Student: How does a binder grip a patch where greasy methionine and phenylalanine side chains lie among charges of both signs? That is the problem at this largely helical site on Eubacterium acylphosphatase.

The target: MKLVRKHIIFKGRVQGVGFRYFCYTEANKMNLTGYVRNLYDGNVEMEVQGDYRDVEMYIFRIKQGDYFIRVDEAEVTDMKVKEESCFQIK

The starting nanobody: QLQLVESGGGLVQAGGSMRLSCAASGSIRDYAMGWHRQAPGKQRELVAAITDRNTAYDDSVKGRFTISRDNTKNTVYLQMNSLKVEDTAVYYCARDSESSFSWAYWGQGTQVTVSS

Modelled complex:
Amino acid sequence: MKLVRKHIIFKGRVQGVGFRYFCYTEANKMNLTGYVRNLYDGNVEMEVQGDYRDVEMYIFRIKQGDYFIRVDEAEVTDMKVKEESCFQIK
Amino acid sequence: QLQLVESGGGLVQAGGSMRLSCAASGSIRDYAMGWHRQAPGKQRELVAAITDRNTAYDDSVKGRFTISRDNTKNTVYLQMNSLKVEDTAVYYCARDSESSFSWAYWGQGTQVTVSS
């Protein structure tokens, strides 16, 4: 098991379409921790943490979006792991 | 060096079913395993992935395909149901590298052809 934490900026049709809730529910299904929040520029910011394989499978799922959600771009940066027990919508 | 050998491909009518197998020459237990496909003139794309805790599927196959594995046989399976002509492709088995989610090891591929 290798724990990683990623910082991600999502671009596209990602605000006002249920995207943060989508990120939250998918993260909980995979026992990931972190947060997701709207930015004033229309983008969405996330930090997500867990086993490196689960985090990458999560990103694969999230980038597909759904009926109302279109992810055009995800800017992913590695960061240090934190002590954390949940995934929050902020 | 790890070897991956796919089998089970062939010709099938649309609406039919097929099961692919991928036999590994070494342990798969602690790795992500994936099935990829490449249709003529298209990029290779991840179809399904499996770890010891989770599975993930491309939306185009969700509900129709099921990835599974048998760690004691070092074998990964892809059960494909309700096949469509657009599922026609060469299907490849792959294992990740330990240090990143990159597909470091690949099989030779097995052709799946879905006729209408």

Tutor: It has to cover the nonpolar surface without leaving buried charges unpaired. All structures and binding outcomes here are computed, not measured. Each trial is compared with the template, the best design so far, and numbering runs sequentially along each chain.

Student: What does Arg53His/Ala56Thr do to the nanobody?

Tutor: Predicted binding is reduced. In the template, binder Arg53 in CDR2 forms salt bridges with target Asp51 and Asp54, despite lying near the target's own Arg53, and binder Ala56 rests against target Phe60. Histidine, shorter and mostly neutral, probably cannot keep those bridges, but the variant has no reliable pose to inspect.

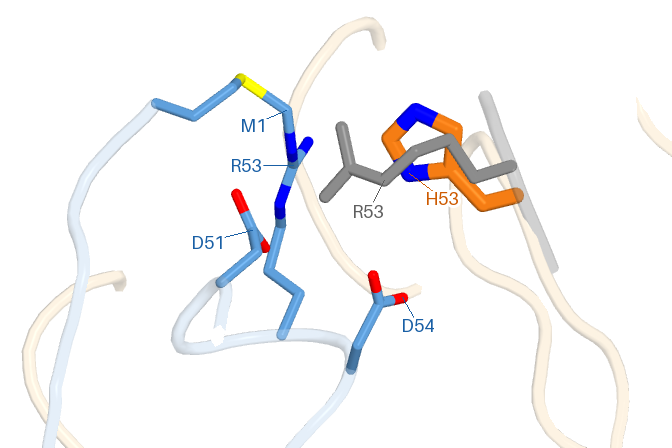
Arg53His, with the old side chain gray, the new one orange, and target Met1, Asp51, Arg53 and Asp54 blue. Each close-up shows one of several predicted models, with close polar atoms joined by dashes; the description keeps to bonds found in a majority of the models.

Student: And Arg53Glu/Glu98Lys?

Tutor: This is expected to be a weaker binder. Its placement is uncertain, though glutamate would plausibly repel the target aspartates. Binder Glu98 makes a backbone hydrogen bond with target Tyr52, so the lysine's effect is harder to judge.

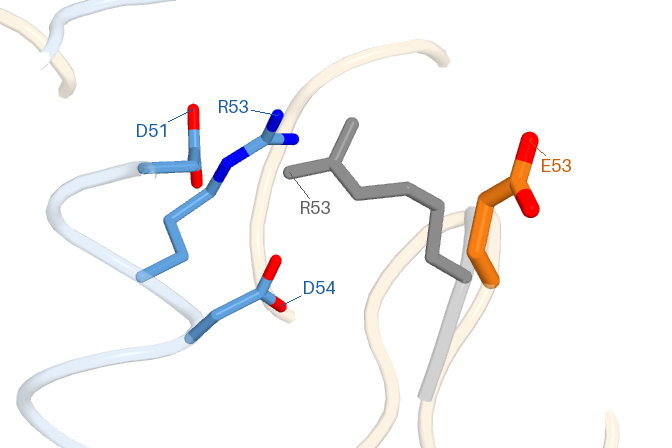
Arg53Glu overlaid on the template's pose, with target Asp51, Arg53 and Asp54.

Student: What about Thr51Ser/Asn54Gly/Asp96Gly?

Tutor: Predicted binding is reduced. Binder Thr51 and Asn54 lie against target Met57, while binder Asn54 and Asp96 hydrogen-bond to target Asp54 and Tyr52, respectively. Trimming them presumably sacrifices these contacts, although no dependable pose emerges.

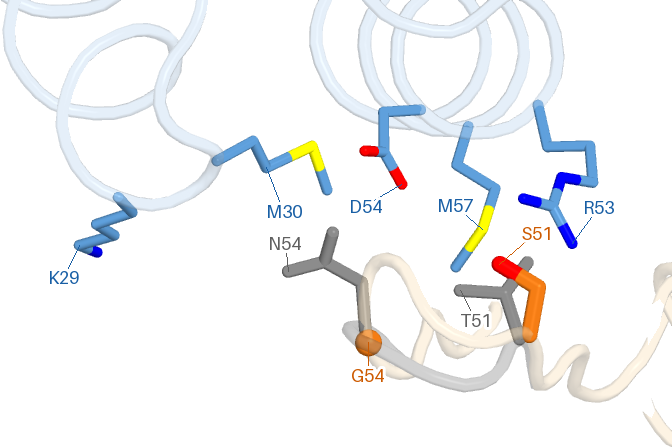
Asn54Gly and Thr51Ser on the template's pose, with target Met30, Arg53, Asp54 and Met57.

Student: How does Asp52Glu/Asp58Val fare?

Tutor: A weaker binder is expected. Binder Asp52 pairs with target Arg53, and binder Asp58 only grazes target Phe60 and Gln64. Glutamate keeps the charge but lengthens the reach. With the new geometry unresolved, the cause stays open.

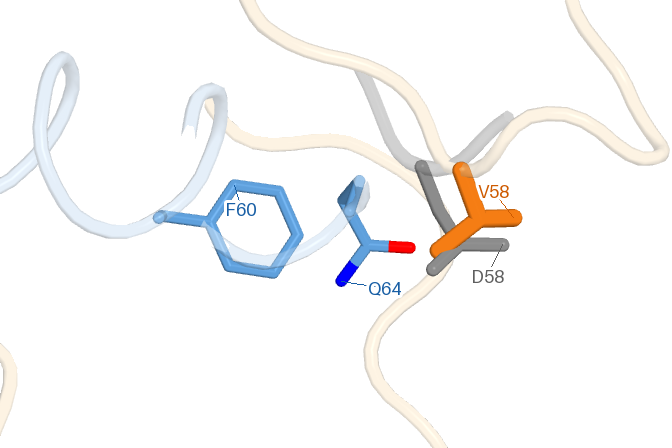
Asp58Val with target Phe60 and Gln64.

Student: And Asp30Trp/Ala32Tyr/Arg53Trp?

Tutor: These swaps reduce predicted binding. In CDR1, Asp30 has a backbone hydrogen bond with target Arg53, which binder Ala32 just brushes. The rings may crowd the site, and tryptophan cannot form arginine's salt bridges, but the modelled complex is too uncertain to tell.

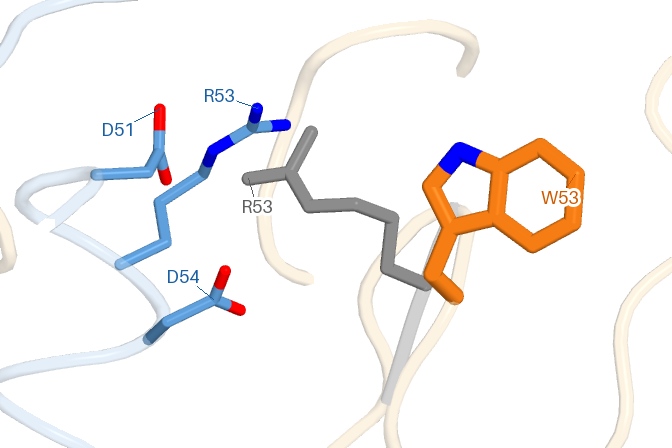
Arg53Trp superimposed on the template's pose, with target Asp51, Arg53 and Asp54.

Student: What comes of Asp30Ser/Ser99Arg?

Tutor: Predicted binding is reduced. Binder Ser99 in CDR3 has a backbone hydrogen bond with target Lys2, and binder Asp30 lies by target Arg53. Making the binder more positive near both might be unfavorable, though no trustworthy pose supports this.

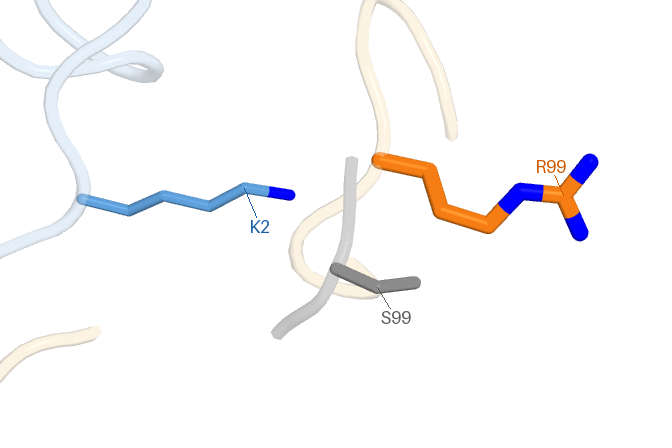
Ser99Arg on the template's pose, with target Lys2.

Student: And Arg53Ala/Ser99Ile?

Tutor: It is expected to bind more weakly. Alanine cannot pair with the target aspartates, and isoleucine would put a greasy group near target Lys2. Where this variant sits is unclear.

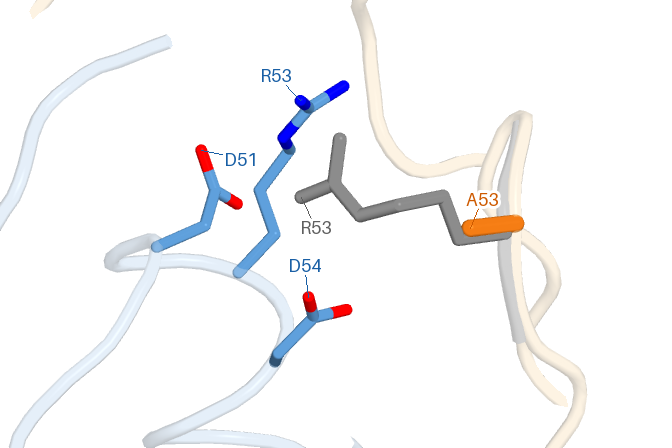
Arg53Ala overlaid on the template's pose, with target Asp51, Arg53 and Asp54.

Student: What does Tyr31Pro/Asp96Ala do?

Tutor: It reduces predicted binding. Binder Tyr31 hardly meets target Arg53, but proline could distort CDR1, and alanine lacks the carboxylate that binder Asp96 offers target Tyr52. Without a settled pose, both explanations are conjecture.

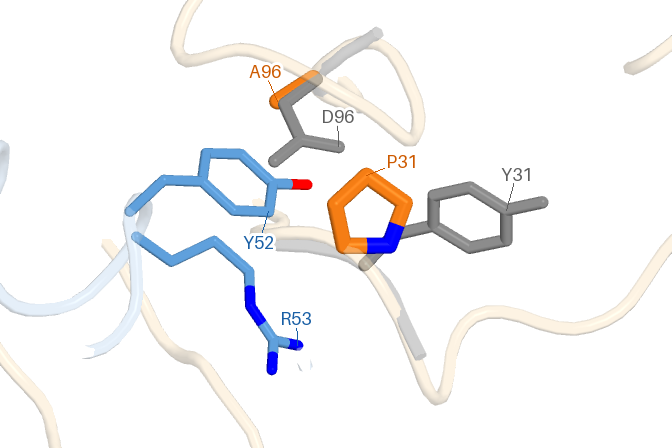
Asp96Ala and Tyr31Pro on the template's pose, with target Tyr52 and Arg53.

Student: How about Ala32Ile/Ala56Gly?

Tutor: Predicted binding is greatly improved, and this becomes the template. Where alanine only skimmed target Arg53, binder Ile32 nestles against target Tyr52, Arg53 and Glu56. Binder Gly56 gives up close contact with target Phe60, but binder Ala49 now meets target Met57 and Phe60, and binder Thr55 gains a backbone hydrogen bond with target Arg61. Isoleucine may fill a gap while glycine lets CDR2 settle closer, though the trial cannot separate them.

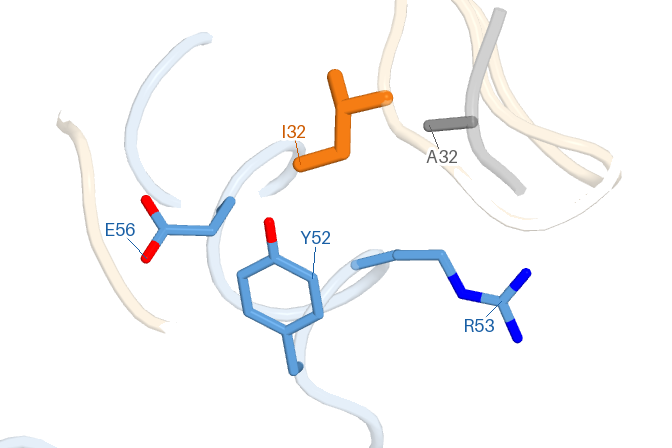
Ala32Ile with target Tyr52, Arg53 and Glu56.

Student: And Tyr31Lys/Gly56Glu?

Tutor: This is expected to be a weaker binder. Binder Lys31 finds no lasting partner. Binder Glu56 presses on target Met57, Phe60 and Arg61, which glycine only brushed, and binder Thr55 loses its hydrogen bond. A side chain here may hold the backbone away.

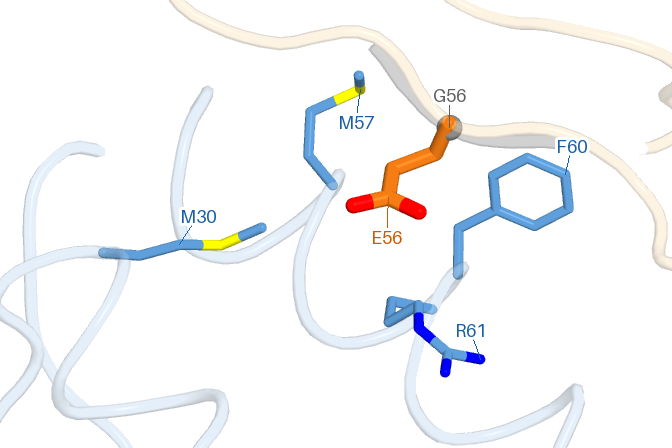
Gly56Glu with target Met30, Met57, Phe60 and Arg61.

Student: What about Asp30Gly/Asn54Gly/Gly56Leu?

Tutor: Predicted binding is sharply reduced. Binder Gly54 loses asparagine's hydrogen bond to target Asp54 and its packing against target Met30 and Met57. Binder Leu56 leans on target Met57, Phe60 and Arg61, and the pose shifts. Binder Gly30 gains a backbone hydrogen bond with target Tyr52, but those with target Arg61 and Gln64 disappear. Bulk seems to have moved to where it obstructs.

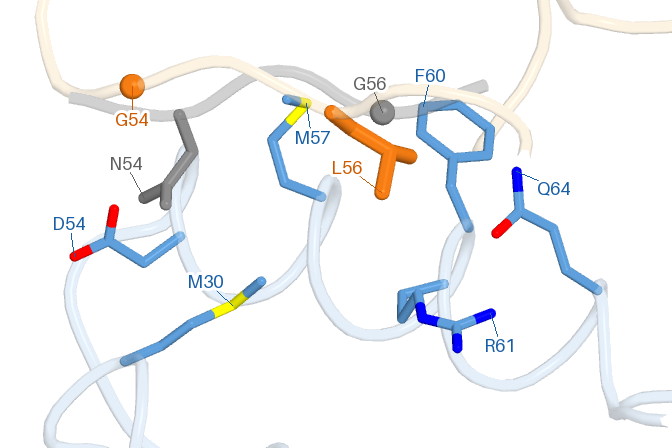
Gly56Leu and Asn54Gly with target Met30, Asp54, Met57, Phe60 and Arg61.

Student: And Asn54Tyr/Ser100Trp/Phe101His?

Tutor: A stronger binder is expected, so these swaps join the template. Binder Tyr54 trades a hydrogen bond for packing across target Met30, Asp54 and Met57. Binder Trp100 reaches target Val76, which serine did not, while binder His101 touches target Glu56 less than phenylalanine did. Broader nonpolar contact plausibly outweighs the losses, which include binder Thr55's hydrogen bond.

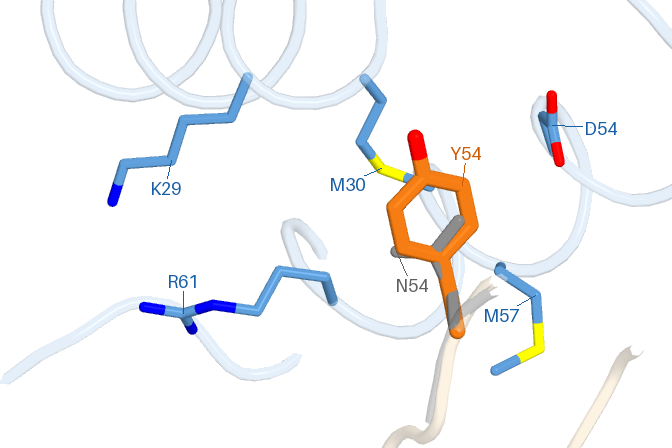
Asn54Tyr with target Met30, Asp54 and Met57.

Student: How does Ile32Met/Arg53Asn/His101Tyr fare?

Tutor: Predicted binding is greatly reduced. Binder Asn53 loses the salt bridges, and binder Met32 lies against target Glu56 and Met57 instead of Arg53 and Glu56. Binder Ala49 and Thr51 come away from target Met57. A new backbone hydrogen bond between binder Tyr101 and target Glu56 apparently cannot compensate.

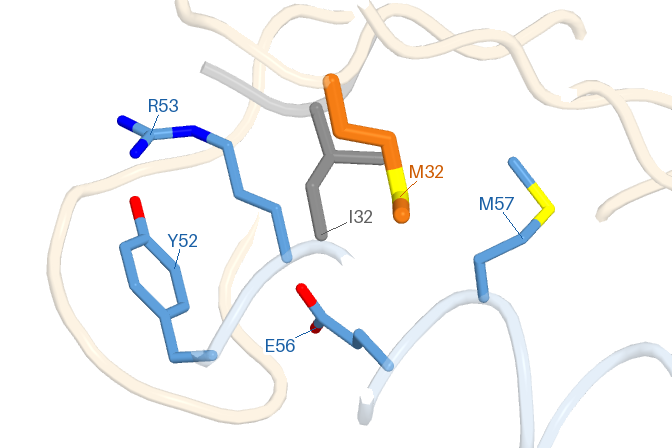
Ile32Met with target Tyr52, Arg53, Glu56 and Met57.

Student: What comes of Arg53Met/Thr55Phe/Trp100Val?

Tutor: It is expected to be a much weaker binder. Uncharged binder Met53 lets go of the target aspartates, and binder Val100 falls short of target Val76. Binder Phe55, like threonine, merely grazes target Met57, so the other swaps are the likelier causes.

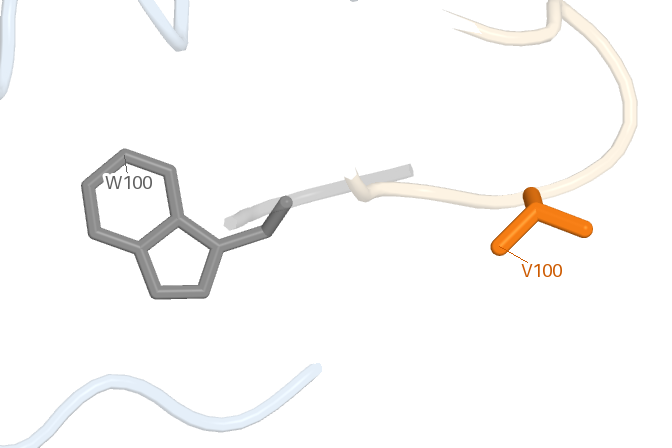
Trp100Val, with the old binder laid onto the new pose and no target residue near enough to draw.

Student: And Ile50Leu/Tyr54Phe/Gly56Ser?

Tutor: Predicted binding is reduced by a large margin. Binder position 50 stays at the fringe of target Met57. Binder Phe54 keeps target Met30 and Asp54 but loses Met57, binder Ser56 meets target Phe60, and binder Asp96 stops packing against target Tyr52. The missing tyrosine hydroxyl or the added serine bulk may matter, but these modest changes don't fully explain the drop.

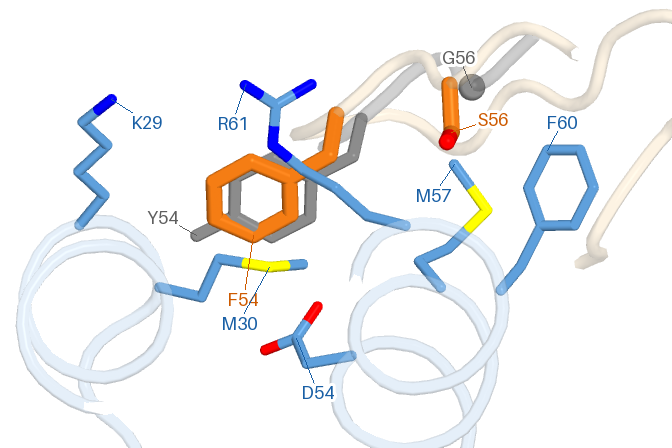
Tyr54Phe and Gly56Ser with target Met30, Asp54, Met57 and Phe60.

Student: What does Thr51Trp/Arg53Lys do?

Tutor: A far weaker binder is expected. Binder Trp51 keeps contact with target Met57, adds target Arg53 and hydrogen-bonds to target Asp54. Yet binder Lys53 holds no stable contact, and binder Tyr54 leaves target Asp54. Lysine may lack arginine's reach and forked geometry, or tryptophan may displace it.

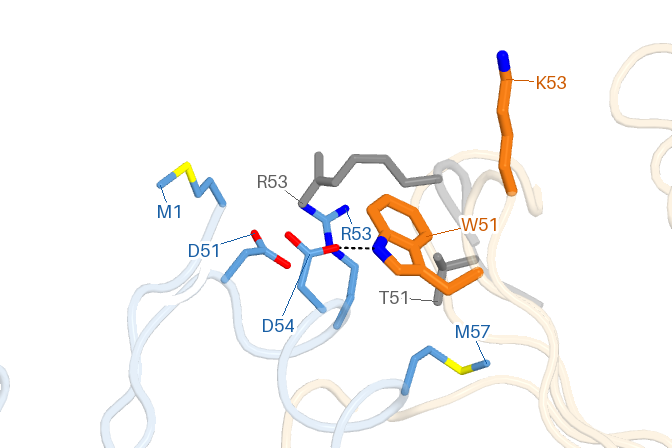
Thr51Trp and Arg53Lys with target Asp51, Arg53, Asp54 and Met57.

Student: Which design comes out best overall?

Tutor: The one carrying Ala32Ile/Asn54Tyr/Ala56Gly/Ser100Trp/Phe101His. Its predicted binding is greatly improved over the start, and its interface is modelled with confidence.

Its sequence: QLQLVESGGGLVQAGGSMRLSCAASGSIRDYIMGWHRQAPGKQRELVAAITDRYTGYDDSVKGRFTISRDNTKNTVYLQMNSLKVEDTAVYYCARDSESWHSWAYWGQGTQVTVSS

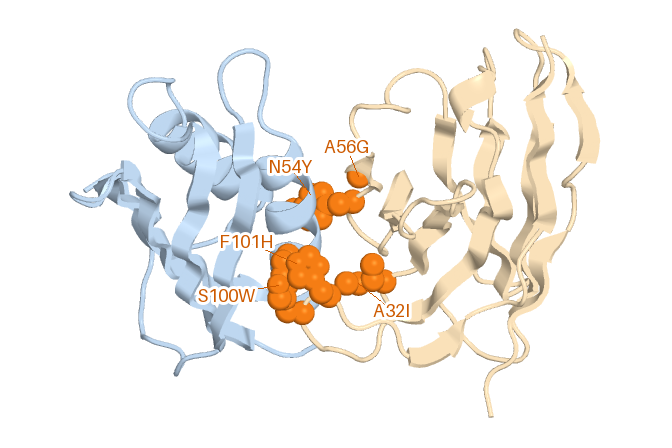
The whole final complex, with the target pale blue, the binder pale orange and side chains that differ from the start as orange spheres.

Student: So what does this target want from a binder?

Tutor: The predictions favor a CDR2 with Arg53 bridging target Asp51 and Asp54, Tyr54 covering target Met30 and Met57, and compact Ala49, Thr51 and Gly56 facing the target's Met57 and Phe60 patch. Around that core, they favor branched, nonpolar binder Ile32 against target Arg53 and Glu56, and large binder Trp100 on target Val76. Binder Asp96 and Asp59 supply hydrogen bonds with target Tyr52 and Gln64, respectively.

They disfavor replacing binder Arg53, even with lysine, stripping the side chains from binder positions 54 or 96, and adding one at 56. Because every trial combines swaps, these preferences are inferences, best supported at binder positions 53 and 56, where different variants agree.